# Side-chain replacements in a nanobody against a DUF4352 protein

Target, a DUF4352 domain-containing protein from Eubacteriales: MLEKVGFELGEKKYVCISVRSTNGKPFDVTSAKYVLRNGEQEENLGTCEIMQKSDTETLLSALIQPMIKGGSYTLEFTYEIPPEILKHEVRIYVS

Starting nanobody, numbered sequentially along the chain: QVQLVESGGGSVQAGGSLRLSCAASGYTDSIYFIAWFRQAPGKGDERVAVIFTDDGTTNYADSVKGRFTISQDNAKNTVYLQMNSLKPEDTALYYCASLLRESENVYTDNWGQGTQVTVSS

This is the structural model for those sequences.
């Protein structure tokens, strides 16, 4: 199922993802960034806030404000758990 | 939709105590955590305490560790911030925020309006 989050046009809010250990081993996210795209066009990018809930769960937060109604938006998180670089995508729809 | 209403702010002398309340209403089953933030004059927002509603895990800013305690009463959908040993630098607008579940691993924020705390020396 495709993850979707709704915005009203001009709304500014955080979209957060939870990164969880699947094997119970502790991990640290050392960096995280996001890109908000409308189609191929990057509208907004930045550094995520990182909040470690536990040694097996960390929240990554992106503050976005989509400015085009009805756009084909995706929000892509890129984060590092060395040596891995990982990605997670959320669909954004704007009404 | 979730509504957050803060209460318990006021004026107190340094060394005193206050207890803030954050009452949640609406679709409260979507709440993943409730956090207290503060905004002092001329400063950015600081997240001072978080409680995860599913397991009670808490997290505190270094500036308040040992002085502030966050807790929840699930029967009342209310989160409290007990603030002890208050200092003038704790003067700020205190407000709560919730993180609301959109899907298994995706959340969005939701904010209250705030309650003023003033600590005089």
């Amino acid at each position: 199922m495709l993850e979707k989050v709704g915005f009203e046009l001009g709304e500014k809010k955080y979209v957060c993802i939870s990164v969880r250990s699947t094997n119970g081993k502790p991990f640290d996210v050392t960096s995280a960034k996001y890109v908000l795209r409308n189609g191929e066009q990057e509208e907004n990018l930045g550094t995520c806030e990182i909040m470690q809930k536990s040694d097996t769960e960390t929240l990554l937060s992106a503050l976005i404000q989509p400015m085009i109604k009805g756009g084909s938006y995706t929000l892509e998180f890129t984060y590092e758990i060395p040596p891995e670089i990982l990605k997670h995508e959320v669909r954004i729809y704007v009404s | 939709q979730v509504q957050l209403v803060e209460s318990g702010g006021g004026s107190v002398q340094a060394g005193g105590s206050l207890r803030l309340s954050c009452a949640a209403s609406g679709y409260t089953d979507s709440i993943y955590f409730i956090a207290w933030f503060r905004q002092a004059p001329g400063k950015g927002d600081e997240r001072v305490a978080v409680i995860f509603t599913d397991d009670g895990t808490t997290n505190y800013a270094d500036s308040v560790k040992g002085r502030f305690t966050i807790s929840q009463d699930n029967a009342k959908n209310t989160v409290y911030l007990q603030m002890n040993s208050l200092k003038p630098e704790d003067t700020a607008l205190y407000y709560c925020a919730s993180l609301l579940r959109e899907s298994e691993n995706v959340y969005t924020d939701n904010w209250g309006q705030g309650t003023q705390v003033t600590v005089s020396s």

All structures and binding effects described here are computed; none has been measured.

## The CDR loops and the target's strands

Round 1 makes F52S in CDR2, and computed binding drops sharply. The phenylalanine lies against target M51, K53 and L59, whereas serine offers only a hydrogen bond to K53. Binder D55 also loses its salt bridge to that lysine. A small polar group apparently cannot stand in for the ring's nonpolar surface, and the starting design remains the parent.

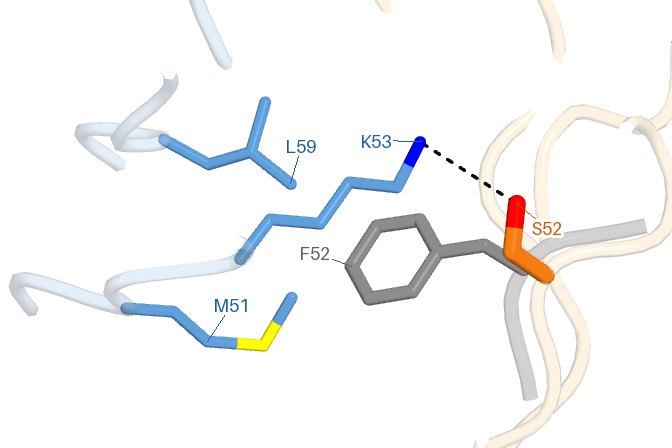
F52S beside target M51, K53 and L59, with the old side chain gray, the new one orange and target residues blue. The close-ups each come from a single predicted structure, whose polar contacts are dashed; a bond that most other predictions lack is treated as absent in the text.

With D109S in CDR3, round 2 strengthens the modelled interaction and supplies the new parent. Serine gives up the aspartate's contact with target K13, keeps those with target Y14, and adds a hydrogen bond between the main chains there. The smaller, neutral residue may let CDR3 align more closely with this strand.

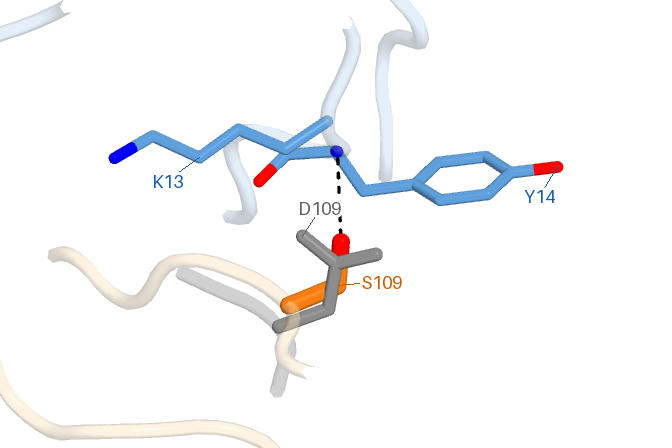
D109S with target K13 and Y14.

Round 3 tries L99K in CDR3; the modelled interaction gets much weaker, so leucine stays. Leucine touches target C16, but the lysine variant cannot be placed reliably, leaving no contacts to interpret. The cost of burying a charge is one possible cause.

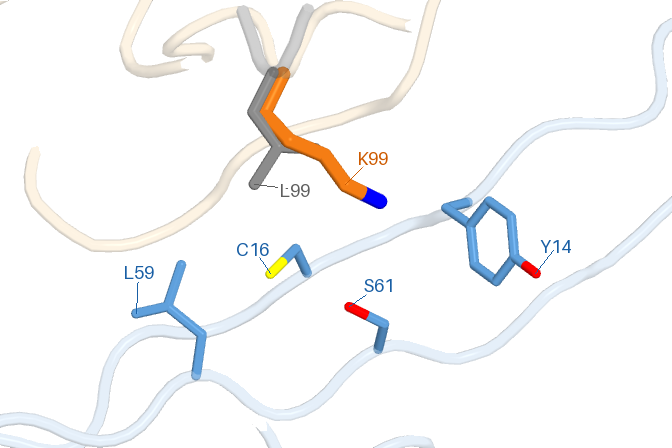
L99K near target Y14, C16, L59 and S61.

Y32G in CDR1 lowers computed binding steeply in round 4 and is discarded. Tyrosine hydrogen-bonds to target K53 and E57 and rests against L59, while glycine makes no lasting contact. Binder T57 also leaves target K53, and binder Y107 loses its hydrogen bond to target R20, suggesting that the tyrosine helps seat the other loops.

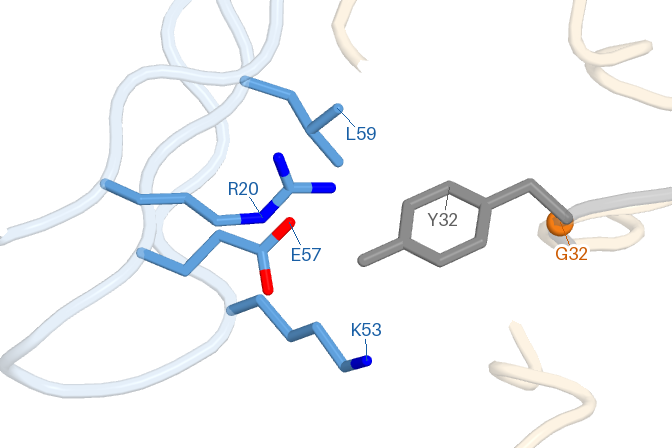
Y32G with target R20, K53, E57 and L59.

Round 5 introduces F33A in CDR1, and computed binding goes up, so alanine is carried forward. The ring's contacts with target M51 and L59 disappear, as does the contact of binder Y32 with L59, and alanine forms no stable ones. These losses do not explain the gain, although the bulky ring may have crowded its neighbours.

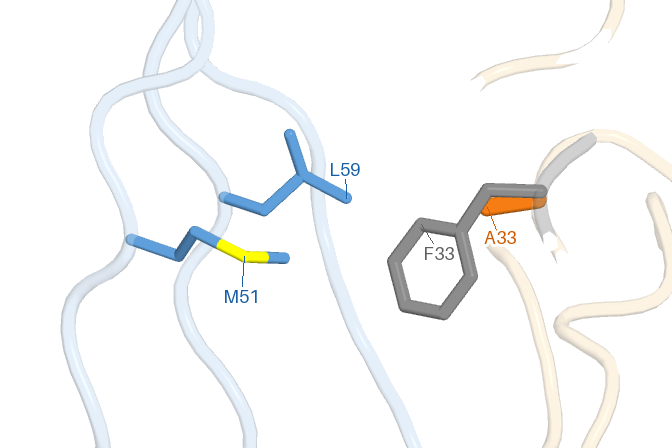
F33A beside target M51 and L59.

In round 6, F52V makes the modelled interaction far weaker and is not kept. Valine reaches target K53 but not M51 or L59. Binder V50 and N59 now meet that methionine and Y32 the leucine, but target K53 loses its hydrogen bond from binder Y32 and its salt bridge from D54. A short, branched side chain seems to support this polar cluster poorly.

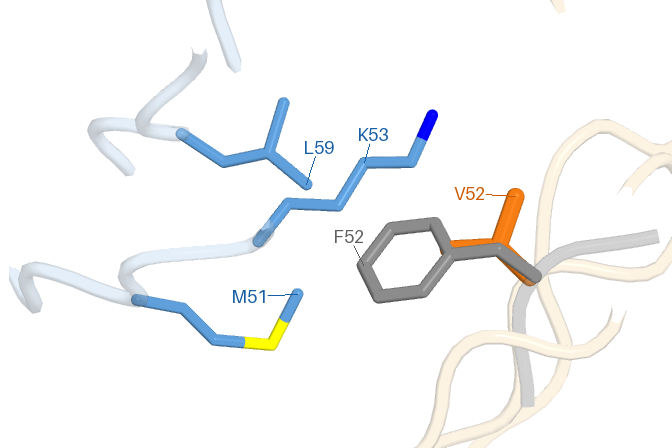
F52V with target M51, K53 and L59.

Round 7, S109K, leaves computed binding about level, and the parent keeps serine. Lysine lies along target Y14 and C16 and forms a salt bridge with target E49, but the hydrogen bonds to the Y14 backbone are gone. The gains and losses plausibly cancel.

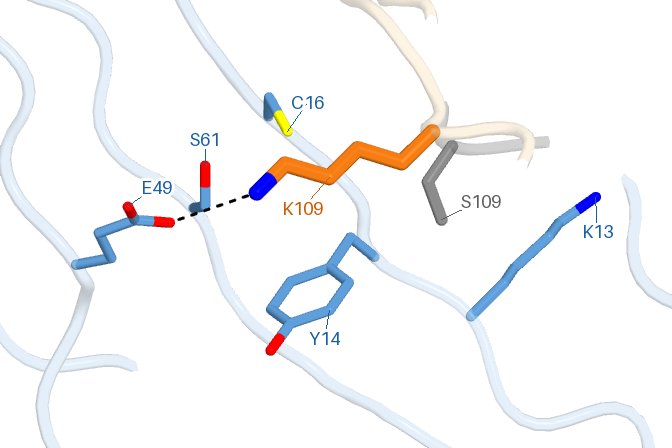
S109K among target K13, Y14, C16, E49 and S61.

F52Y, in round 8, has little effect on the modelled interaction, so phenylalanine remains. Tyrosine touches only target K53, while binder Y32 and Y107 take up contact with target L59. Valine has the same direct contact yet fares far worse, which suggests that an aromatic ring matters here, perhaps by preserving the polar bonds around the lysine.

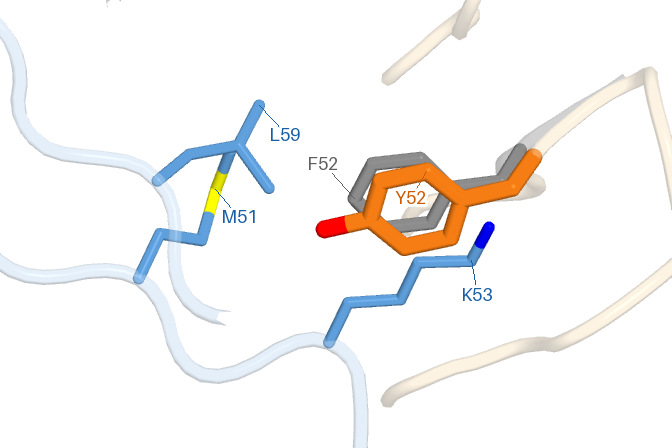
F52Y beside target M51, K53 and L59.

## CDR3 along target residues 14 to 20

Round 9 makes N105I; computed binding rises, and this variant becomes the parent. Asparagine pairs its backbone with target S18 and hydrogen-bonds to target R20. Isoleucine instead lies against target E3, and the nanobody changes position. In its framework, F37 gains contact with target Y14 and L63, and D45 forms a salt bridge with target K12. Binder Y32 loses its hydrogen bonds to target K53 and E57, and F52 leaves target M51.

The strand pairing also slips by a residue: binder E104 now pairs with target S18, and binder V106 with target C16, formerly the partner of Y107. The gain probably reflects this whole rearrangement more than the isoleucine's own contact.

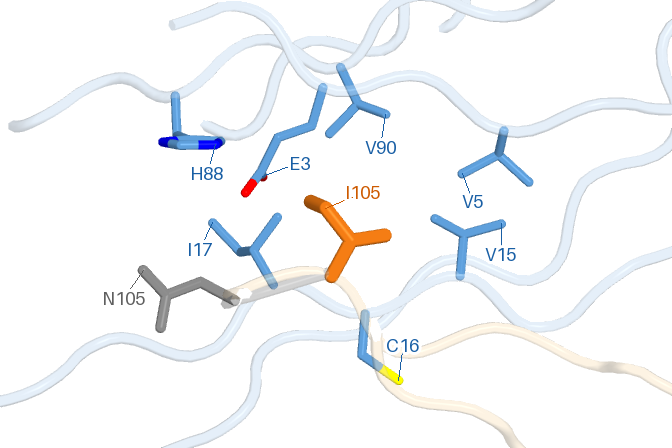
N105I with target E3, V5, V15, C16, I17, H88 and V90.

The modelled interaction is essentially unchanged by E104D in round 10, and the replacement is not adopted. Backbone pairing with target S18 survives, but the shorter acid loses the salt bridge to target R20 and sits near the like-charged target E3. That salt bridge therefore appears dispensable.

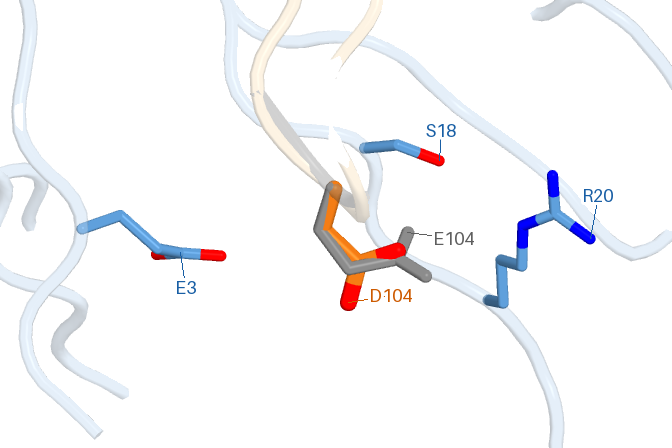
E104D near target E3, S18 and R20.

Round 11 tests V106L, and computed binding goes down, so valine stays. Valine pairs with the backbone of target C16 and fits against C16 and L59. Leucine instead meets target V5 and V90 as the nanobody moves. Binder Y32 recovers its hydrogen bonds, but framework contacts with target K12 and L63 are lost. The longer side chain may not fit the valine's site.

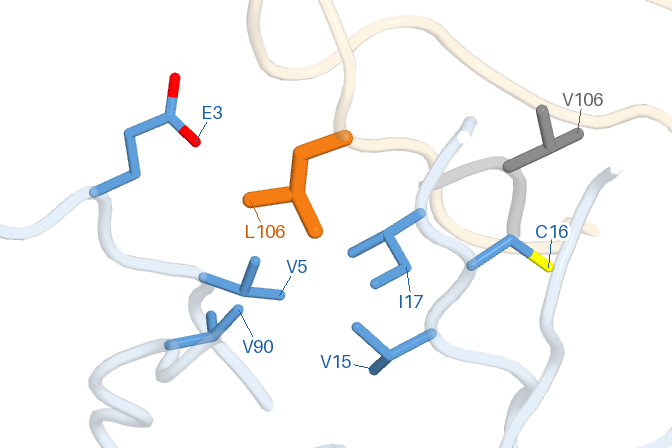
V106L, with the old binder superimposed on the new pose, near target E3, V5, V15, C16, I17 and V90.

E104R reverses a charge in round 12 with no appreciable change in computed binding, and the parent retains glutamate. Arginine trades the salt bridge with target R20 for one with target E3 and keeps the backbone bond to S18. With both an acid and a base nearby, this site seems able to accommodate either charge.

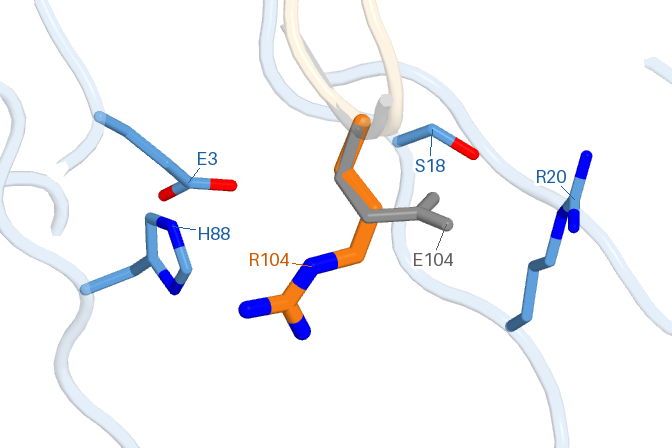
E104R with target E3, S18, R20 and H88.

## CDR2 beside target M51

In round 13, N59I weakens the modelled interaction and is set aside. Both side chains touch target M51, so the local contact does not explain the decline. Binder Y32 and T57 gain contact with target K53, but F37 and D45 lose target L63, and R47 loses target Y14. A less favorable seating of the framework may be responsible.

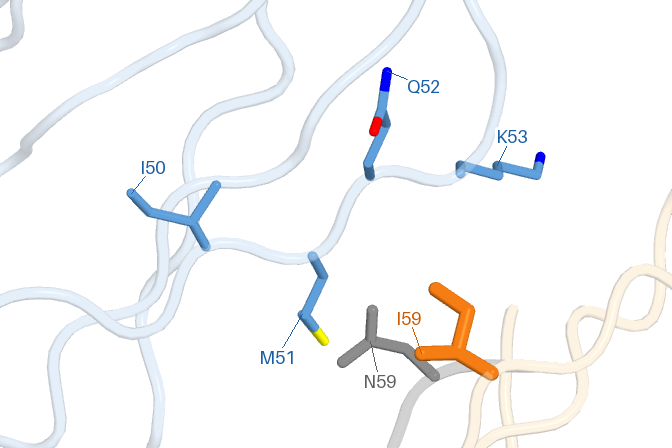
N59I beside target I50, M51, Q52 and K53.

## CDR3 around target C16 and S18

Round 14 makes V106F, which greatly reduces computed binding and is not retained. The ring abandons the valine's site at target C16 and L59 for target E3, I17, F77, H88 and V90. As with leucine, the nanobody moves and loses framework contacts with target K12 and L63. The ring's broad new contact apparently cannot repay these losses and that of the backbone bond.

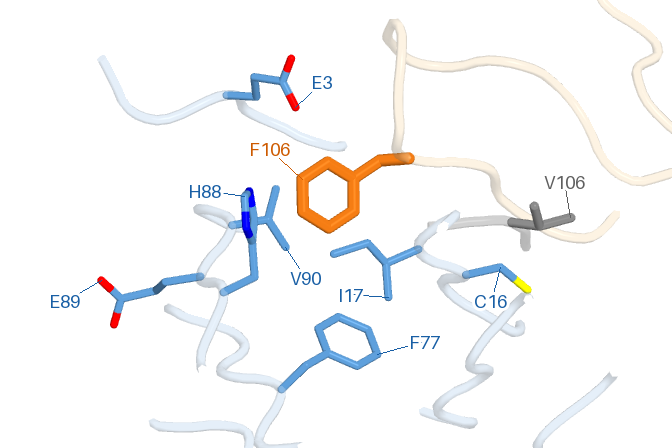
V106F, with the old binder superimposed on the new pose, among target E3, C16, I17, F77, H88 and V90.

With V106G in round 15, the modelled interaction becomes much weaker, and the parent is unchanged. Glycine makes only a backbone hydrogen bond to target E3. The nanobody again shifts, parting F37 from target Y14 and L63 and D45 from target K12. Since smaller and larger residues both do worse, valine's size and preference for extended strands probably help hold the pairing in register.

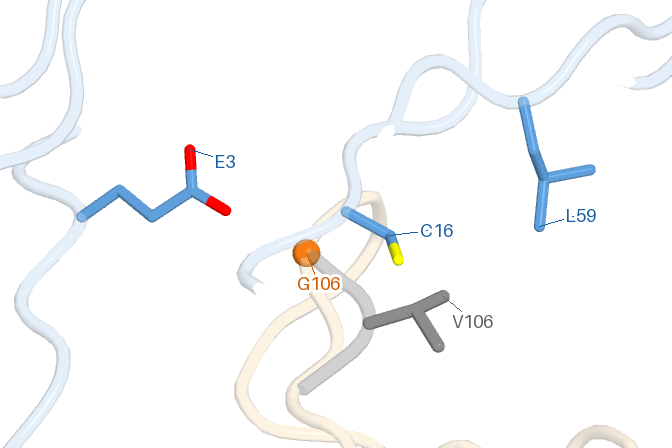
V106G with target E3, C16 and L59.

Round 16 tries E104M; computed binding falls a long way, so glutamate is kept. Methionine preserves the backbone bond to target S18 but exchanges the R20 salt bridge for contact with target I17 and H88, and binder F37 leaves target L63. Aspartate loses the same bridge and framework contact harmlessly, so those losses alone do not explain the drop. The position may prefer a charged, well-hydrated side chain.

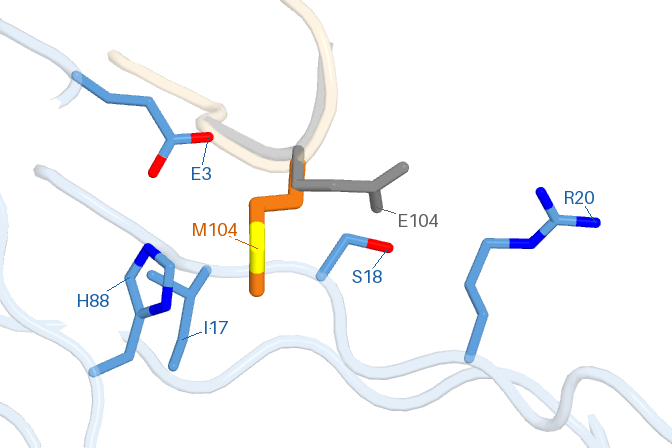
E104M near target E3, I17, S18, R20 and H88.

## The assembled interface

The best design combines F33A, N105I and D109S. Its predicted binding is far stronger than that of the starting nanobody, and its interface is modelled with confidence.

Final sequence: QVQLVESGGGSVQAGGSLRLSCAASGYTDSIYAIAWFRQAPGKGDERVAVIFTDDGTTNYADSVKGRFTISQDNAKNTVYLQMNSLKPEDTALYYCASLLRESEIVYTSNWGQGTQVTVSS

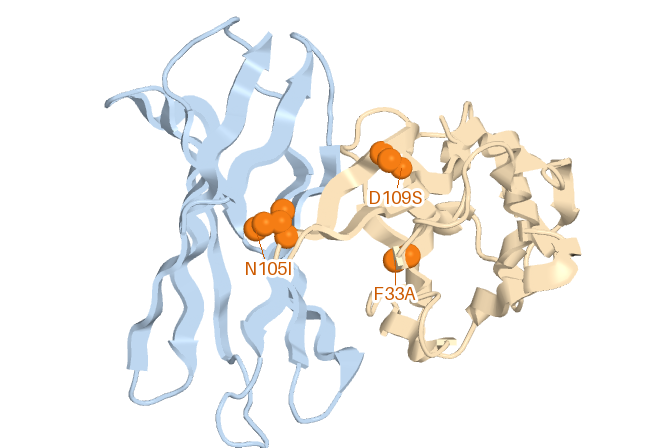
The final complex, with the target pale blue, the binder pale orange and side chains that differ from the start as orange spheres.

The predictions favor a CDR3 that runs alongside the target strand, with binder residues 104, 106 and 108 pairing through their backbones with target S18, C16 and Y14. They favor a charged residue of either sign at 104, isoleucine over asparagine at 105, and valine at 106. Before the register shifts, serine or lysine does better than aspartate at 109, and alanine better than phenylalanine at 33.

Around target K53, the preferred arrangement is an aromatic residue at binder 52 with the acids D54 and D55. Framework F37, D45, R47 and W111 extend the interface over target K12, Y14, E49 and L63, although none was itself replaced.

The predictions argue against serine or valine at binder 52, glycine at 32, isoleucine at 59, lysine at 99, methionine at 104, and glycine, leucine or phenylalanine at 106. New nonpolar contact is not expected to help when it costs the framework its hold on the target.